Student: What is the starting design, and how does it sit on its target?

The target is protease synthase and sporulation negative regulatory protein PAI 1, from Bacteroidota: MTNFQIKRVTPNNLDELQTISRITFHETFAGDNSPEDMNKYLDEEFSAGKLNKELKDRNTQFYFATLKNKIIGYLKINFGPSQTELQNENAVEIERIYVLKAYHGKNPGQLLYQKALEIALQKKVDFIWLGVWEHNLRAIHFYKKNGFVAFDKHLFKLGDDDQTDIMMKLSLDHKTGSVNSDNSRS

The starting minibinder is: MTLKEAAELFGASADDPIEEIEQNGNVIAYKIKFTRPDTGKEYALILILEYDDPDDDEGTLIEWKLVKL

Modelled complex:
Amino acid sequence: MTNFQIKRVTPNNLDELQTISRITFHETFAGDNSPEDMNKYLDEEFSAGKLNKELKDRNTQFYFATLKNKIIGYLKINFGPSQTELQNENAVEIERIYVLKAYHGKNPGQLLYQKALEIALQKKVDFIWLGVWEHNLRAIHFYKKNGFVAFDKHLFKLGDDDQTDIMMKLSLDHKTGSVNSDNSRS
Amino acid sequence: MTLKEAAELFGASADDPIEEIEQNGNVIAYKIKFTRPDTGKEYALILILEYDDPDDDEGTLIEWKLVKL
Repeated sequence: MTNFQIKRVTPNNLDELQTISRITFHETFAGDNSPEDMNKYLDEEFSAGKLNKELKDRNTQFYFATLKNKIIGYLKINFGPSQTELQNENAVEIERIYVLKAYHGKNPGQLLYQKALEIALQKKVDFIWLGVWEHNLRAIHFYKKNGFVAFDKHLFKLGDDDQTDIMMKLSLDHKTGSVNSDNSRS
Repeated sequence: MTLKEAAELFGASADDPIEEIEQNGNVIAYKIKFTRPDTGKEYALILILEYDDPDDDEGTLIEWKLVKL
């Protein structure tokens, strides 16, 4: 068993958070976007000022995945008005789950997801949701395996390019603290 | 990614000196000392890249550490 750990990120970890977020975003999207578009997005969305504000927002939480104190991935979750869309007070958004390419297939993404699910269940929300880039087939497969279903599409810009996110959600039954399955048993 | 691309993602410039500090087979560790221009604070950045092809300047980042000096 690999000994990954999940640790809450604090404002003292700002430089480390900026670093892992920029690397993992680059690993995911750089092959399909110009350097100019990549740099513009990285400078706007992962600036120290923006990340510091988010670290201090009580409706946003970040977590690291670590292996032997090495930071290899991170999670960003949003609540209430800090969600990027919907802003449903009875939902939790996974905005980012990213793992260094070198550690894909070793299941740190599952542990980050399990942390997000744990928090969503503790908050007793109706569902957990996310947007996933339509060409990120690995992530789409991962969420489908965990019971997420697609329900919408959303355009976003990366530099001057329009990209499509697949919006996916998992309904929760907060009375029992379990995943809500809508498949018929009758 | 190249070593230069990785260092720039961490906020180092293309002109910051890069020191190779260790090599174990196809895994190479590098150290970059740089100053954040917005704060004047100094950092040491350790990057560990794995190279599948010895003639390729692109590797896979497997470990990083940012140390405030």

Tutor: The structures and outcomes here are all computed, not measured. The binder's first helix rests against a target helix, with Leu9 meeting the target's Arg22, Ile23 and His26, and Phe10 meeting Thr19 and Ile23. From the binder's sheet, Arg36 and Tyr43 reach the target's Asp15. Its fourth strand lays Ile62 against the target's Ala102, Glu63 in a salt bridge with Lys70, and Trp64 against Glu16, Thr19, Ile20, Ile23 and Ile71.

Student: What happens with tyrosine 43 to arginine, in the binder's third strand?

Tutor: It is predicted to strengthen binding greatly. Tyrosine packs against and hydrogen-bonds to the target's Asp15, whereas arginine forms a salt bridge, probably suiting that negative charge better. The binder's Glu5 and Arg36 also gain contacts with the target's His26 and Gln18, respectively. This mutant becomes the running best.

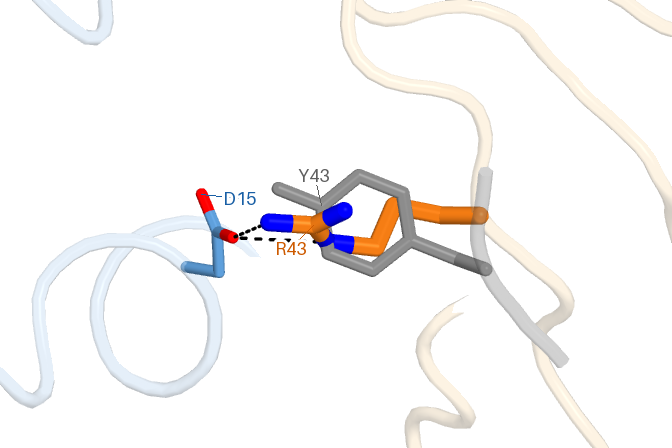
Tyrosine 43 to arginine beside Asp15, with the old side chain gray, the new one orange and target residues blue. Throughout, dashed lines are the polar contacts of just the one model drawn; only those that persist from model to model count as bonds in the text.

Student: And phenylalanine 10 to leucine, in the first helix?

Tutor: Predicted binding weakens. Leucine keeps the target's Thr19 but loses Ile23, and the binder's Glu5, Arg36 and Asp38 lose contacts too. Which loss matters, if any, is unclear.

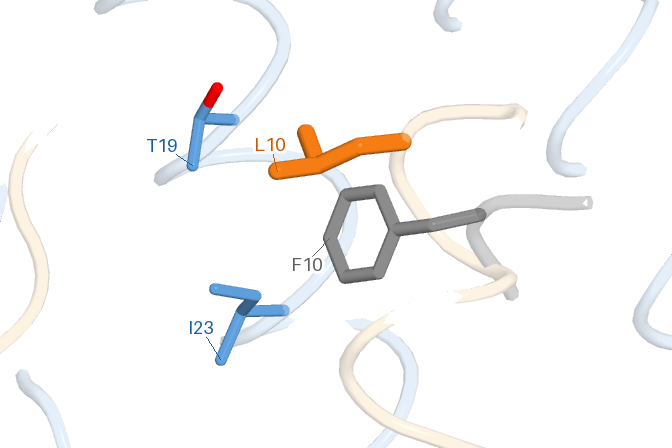
Phenylalanine 10 to leucine, with the target's Thr19 and Ile23.

Student: How does glutamate 63 to threonine fare?

Tutor: It is expected to weaken binding sharply. In the running best, glutamate packs against the target's Lys70, and threonine does too, but the binder's Leu9, Arg36 and Ile62 lose some packing. A short, neutral side chain may be a poorer partner for a long, positive lysine.

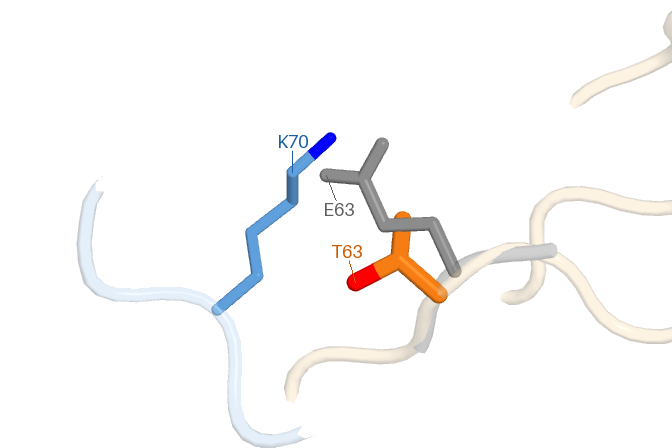
Glutamate 63 to threonine, with the target's Lys70.

Student: What about glutamate 63 to aspartate?

Tutor: Again, predicted binding is much weaker. This mutant has no reliable placement on the target, so its contacts cannot be read. Aspartate keeps the charge but is one carbon shorter, suggesting that reach toward the target's Lys70 matters.

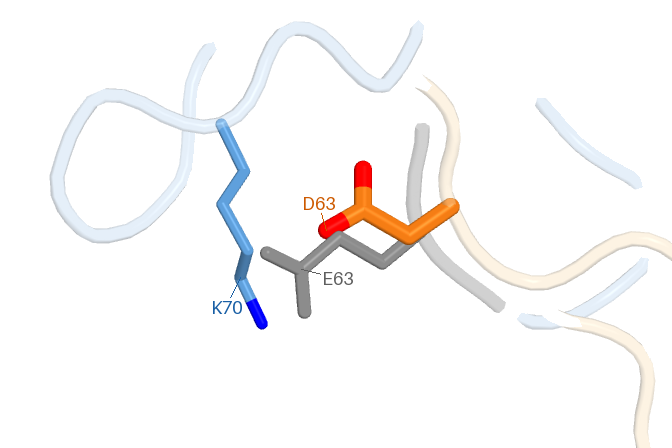
Glutamate 63 to aspartate, overlaid on the earlier design's pose beside the target's Lys70.

Student: And glutamate 63 to glutamine?

Tutor: That too is predicted to weaken binding greatly, leaving the binder's position uncertain. Glutamine has the length without the charge, so the spot opposite the target's Lys70 seems to need both.

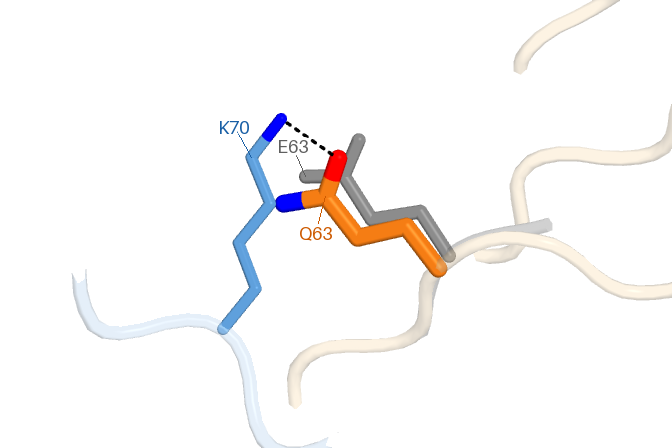
Glutamate 63 to glutamine, with the target's Lys70.

Student: What does phenylalanine 10 to tyrosine do?

Tutor: It weakens predicted binding. The ring keeps the target's Thr19 but trades Ile23 for Arg22, while the binder's Leu9 loses its packing on Arg22 and Arg36 its packing on Gln18. The added hydroxyl may disturb the fit between the helices.

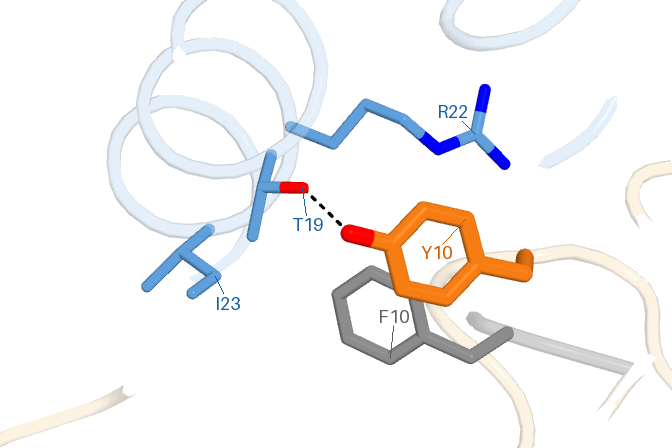
Phenylalanine 10 to tyrosine, with the target's Thr19, Arg22 and Ile23.

Student: And phenylalanine 10 to arginine?

Tutor: Binding is predicted to weaken steeply, and no dependable arrangement of the complex emerges. A long, positive side chain plausibly sits badly by the target's nonpolar Ile23 and positive Arg22.

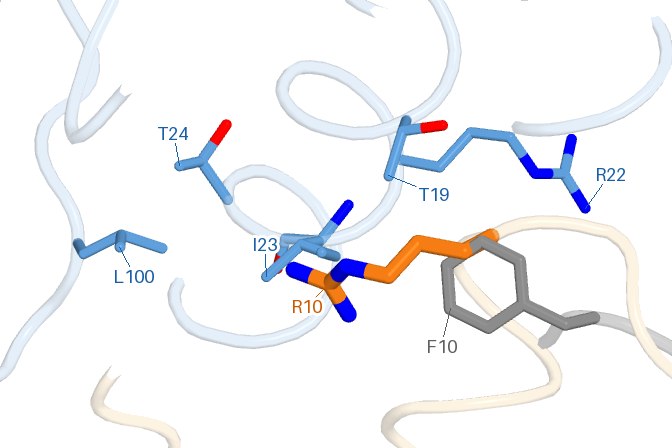
Phenylalanine 10 to arginine, overlaid on the earlier design's pose near the target's Thr19, Arg22, Ile23, Thr24 and Leu100.

Student: What about isoleucine 62 to methionine, in the fourth strand?

Tutor: This substitution is predicted to weaken binding. Both residues pack against the target's Ala102 and make a backbone hydrogen bond to Tyr103, so the contacts do not explain the difference.

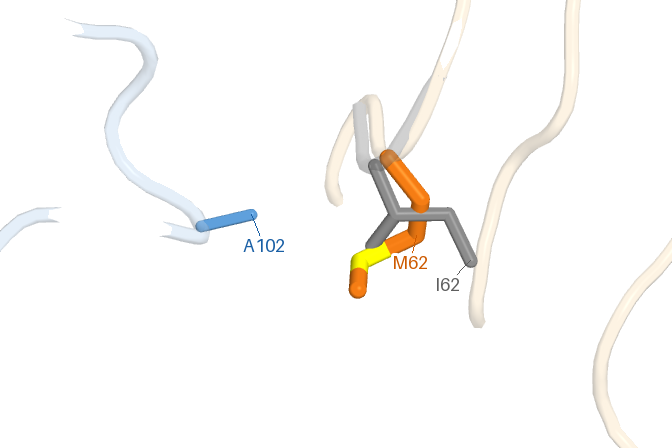
Isoleucine 62 to methionine, with the target's Ala102.

Student: How about phenylalanine 10 to valine?

Tutor: Valine is predicted to strengthen binding, making this the running best. Yet it only grazes the target's Thr19 and leaves Ile23, and the binder's Arg36, Asp38 and Ile62 lose some packing. The contacts offer no explanation, though a small side chain may let the helices settle more comfortably. Losing Ile23 therefore cannot by itself explain leucine's result.

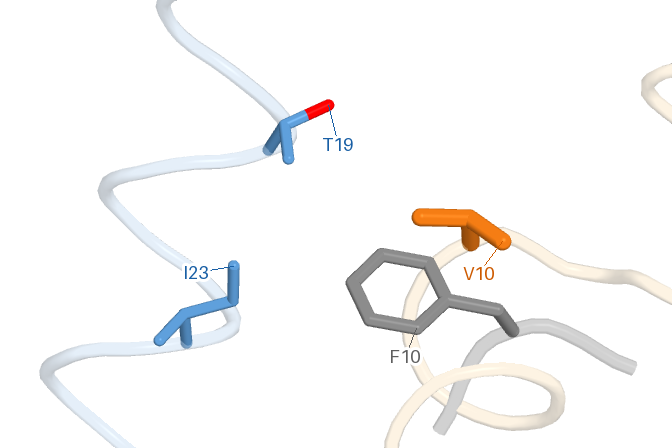
Phenylalanine 10 to valine, with the target's Thr19 and Ile23.

Student: What comes of arginine 36 to asparagine, in the second strand?

Tutor: Predicted binding strengthens, and this mutant takes over as the running best. Arginine forms a salt bridge with the target's Asp15 and hydrogen-bonds to Gln18 and Thr19; asparagine keeps only the Gln18 bond. Meanwhile the binder's Asp38 gains packing on the target's Ser47 and Ala48. With Arg43 already serving Asp15, a shorter residue here may let the Asp38 loop approach.

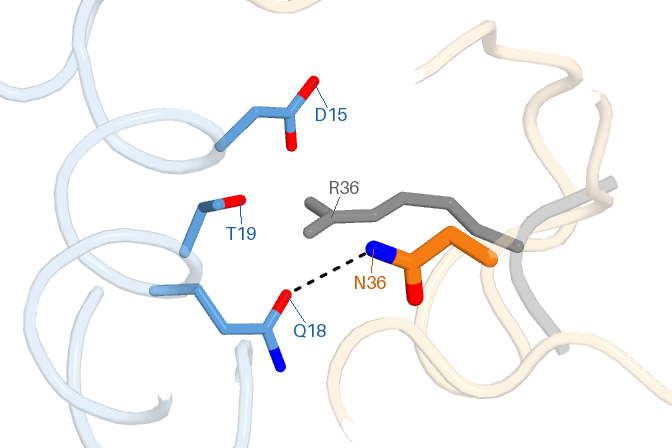
Arginine 36 to asparagine, with the target's Asp15, Gln18 and Thr19.

Student: And leucine 45 to methionine, in the third strand?

Tutor: A large weakening of binding is predicted. Either residue just brushes the target's Thr19, but contacts shift elsewhere. The binder's Glu8, Val10 and Trp64 gain some, while Glu5 and Asp38 lose packing, and Glu63 loses the salt bridge it makes with the target's Lys70 in the running best. Leucine may help hold the binder's helix and sheet in position.

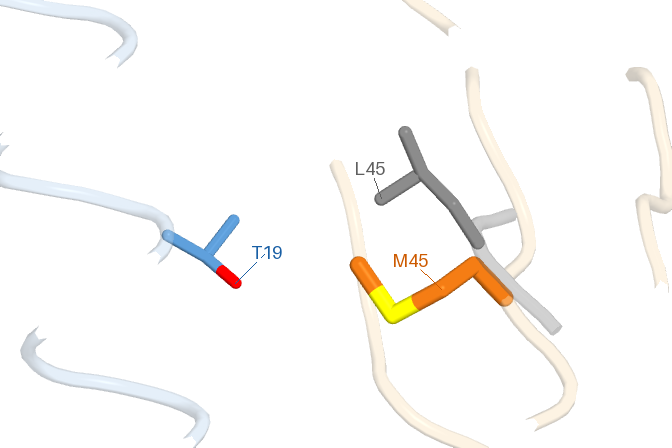
Leucine 45 to methionine, with the target's Thr19.

Student: What does isoleucine 62 to phenylalanine do?

Tutor: Predicted binding is about the same, so isoleucine stays. The ring preserves the packing on the target's Ala102 and the backbone bond to Tyr103. Since methionine fares worse, though on an earlier design, a less flexible side chain may suit this spot.

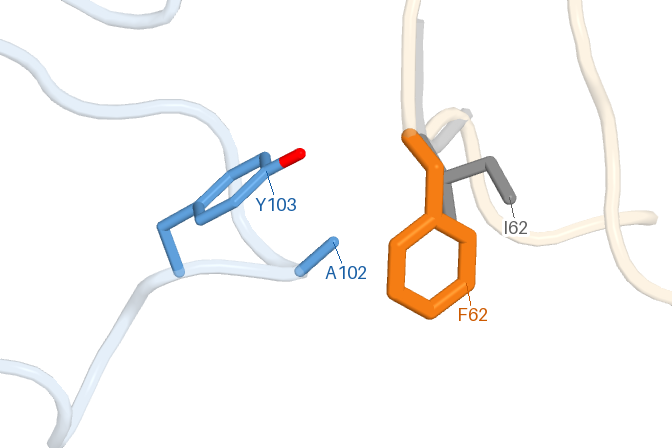
Isoleucine 62 to phenylalanine, with the target's Ala102 and Tyr103.

Student: And arginine 43 to serine?

Tutor: Little change in binding is expected, and arginine is retained. Serine makes no lasting target contact, but the binder's Lys41 takes over the salt bridge to the target's Asp15. Apparently that positive partner can come from either position.

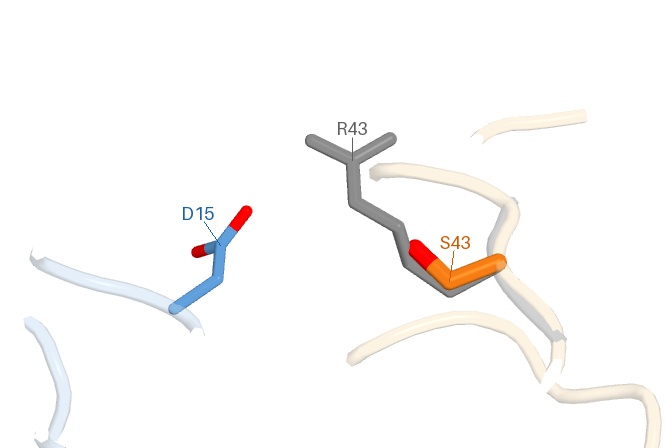
Arginine 43 to serine, with the target's Asp15.

Student: What about leucine 9 to lysine, in the first helix?

Tutor: It is predicted to weaken binding severely. Leucine packs against the target's Arg22, Ile23 and His26, and its backbone hydrogen-bonds to Arg22; with lysine, the binder cannot be placed with confidence. The substitution probably spoils nonpolar packing while bringing like charges together.

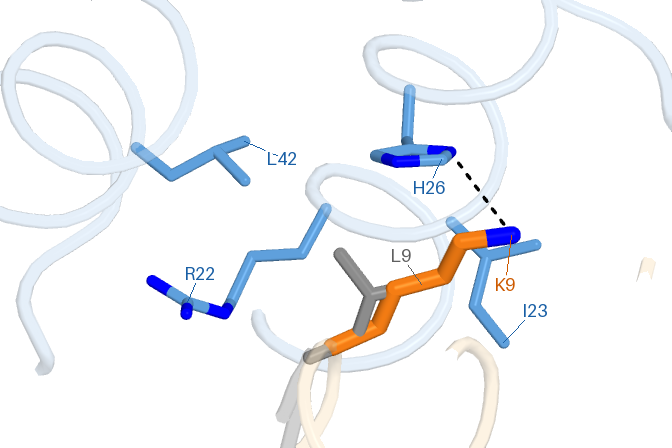
Leucine 9 to lysine, with the target's Arg22, Ile23, His26 and Leu42.

Student: And glutamate 63 to arginine?

Tutor: Predicted binding weakens. Arginine still packs against the target's Lys70 but cannot form the salt bridge, and the binder's Asp38 loses contact with the target's Ser47. Charge is not the whole story, since reversing it costs less than aspartate does in the earlier design.

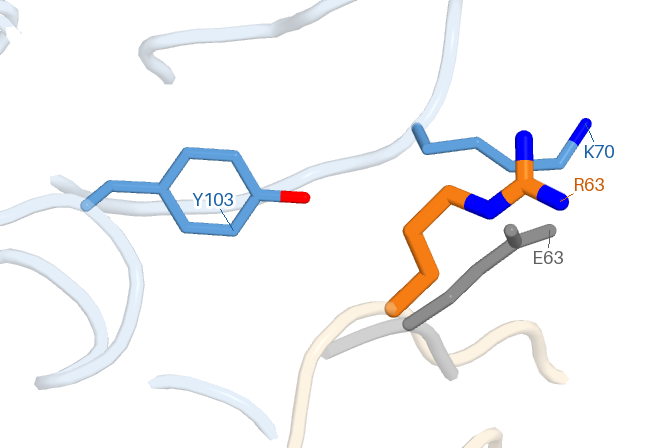
Glutamate 63 to arginine, with the target's Lys70 and Tyr103.

Student: Which design is best overall?

Tutor: The one combining tyrosine 43 to arginine, phenylalanine 10 to valine and arginine 36 to asparagine. Its interface is confidently modelled, and it is predicted to bind far more strongly than the start.

Its sequence is: MTLKEAAELVGASADDPIEEIEQNGNVIAYKIKFTNPDTGKERALILILEYDDPDDDEGTLIEWKLVKL

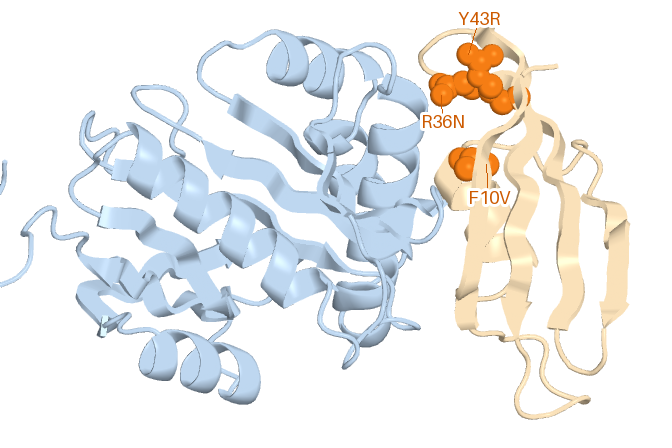
The whole final complex, with the target pale blue, the binder pale orange and side chains that differ from the start as orange spheres.

Student: So what does this target want from a binder?

Tutor: The predictions favor glutamate at binder position 63, with both the reach and the charge for the target's Lys70, and nonpolar leucine at 9 against Arg22, Ile23 and His26. They favor a positive partner for the target's Asp15, from Arg43 or Lys41, and a short polar asparagine at 36 for Gln18. Small valine suits position 10, leucine suits 45, and isoleucine or phenylalanine suits 62, beside the target's Ala102. The binder's Trp64 packs broadly and hydrogen-bonds to the backbone of the target's Ile71, although no substitution tests its importance.

They disfavor positive charge at binder positions 9 and 10, leucine or tyrosine in place of Val10, methionine at 45 or 62, and shortening, neutralizing or reversing the charge of Glu63.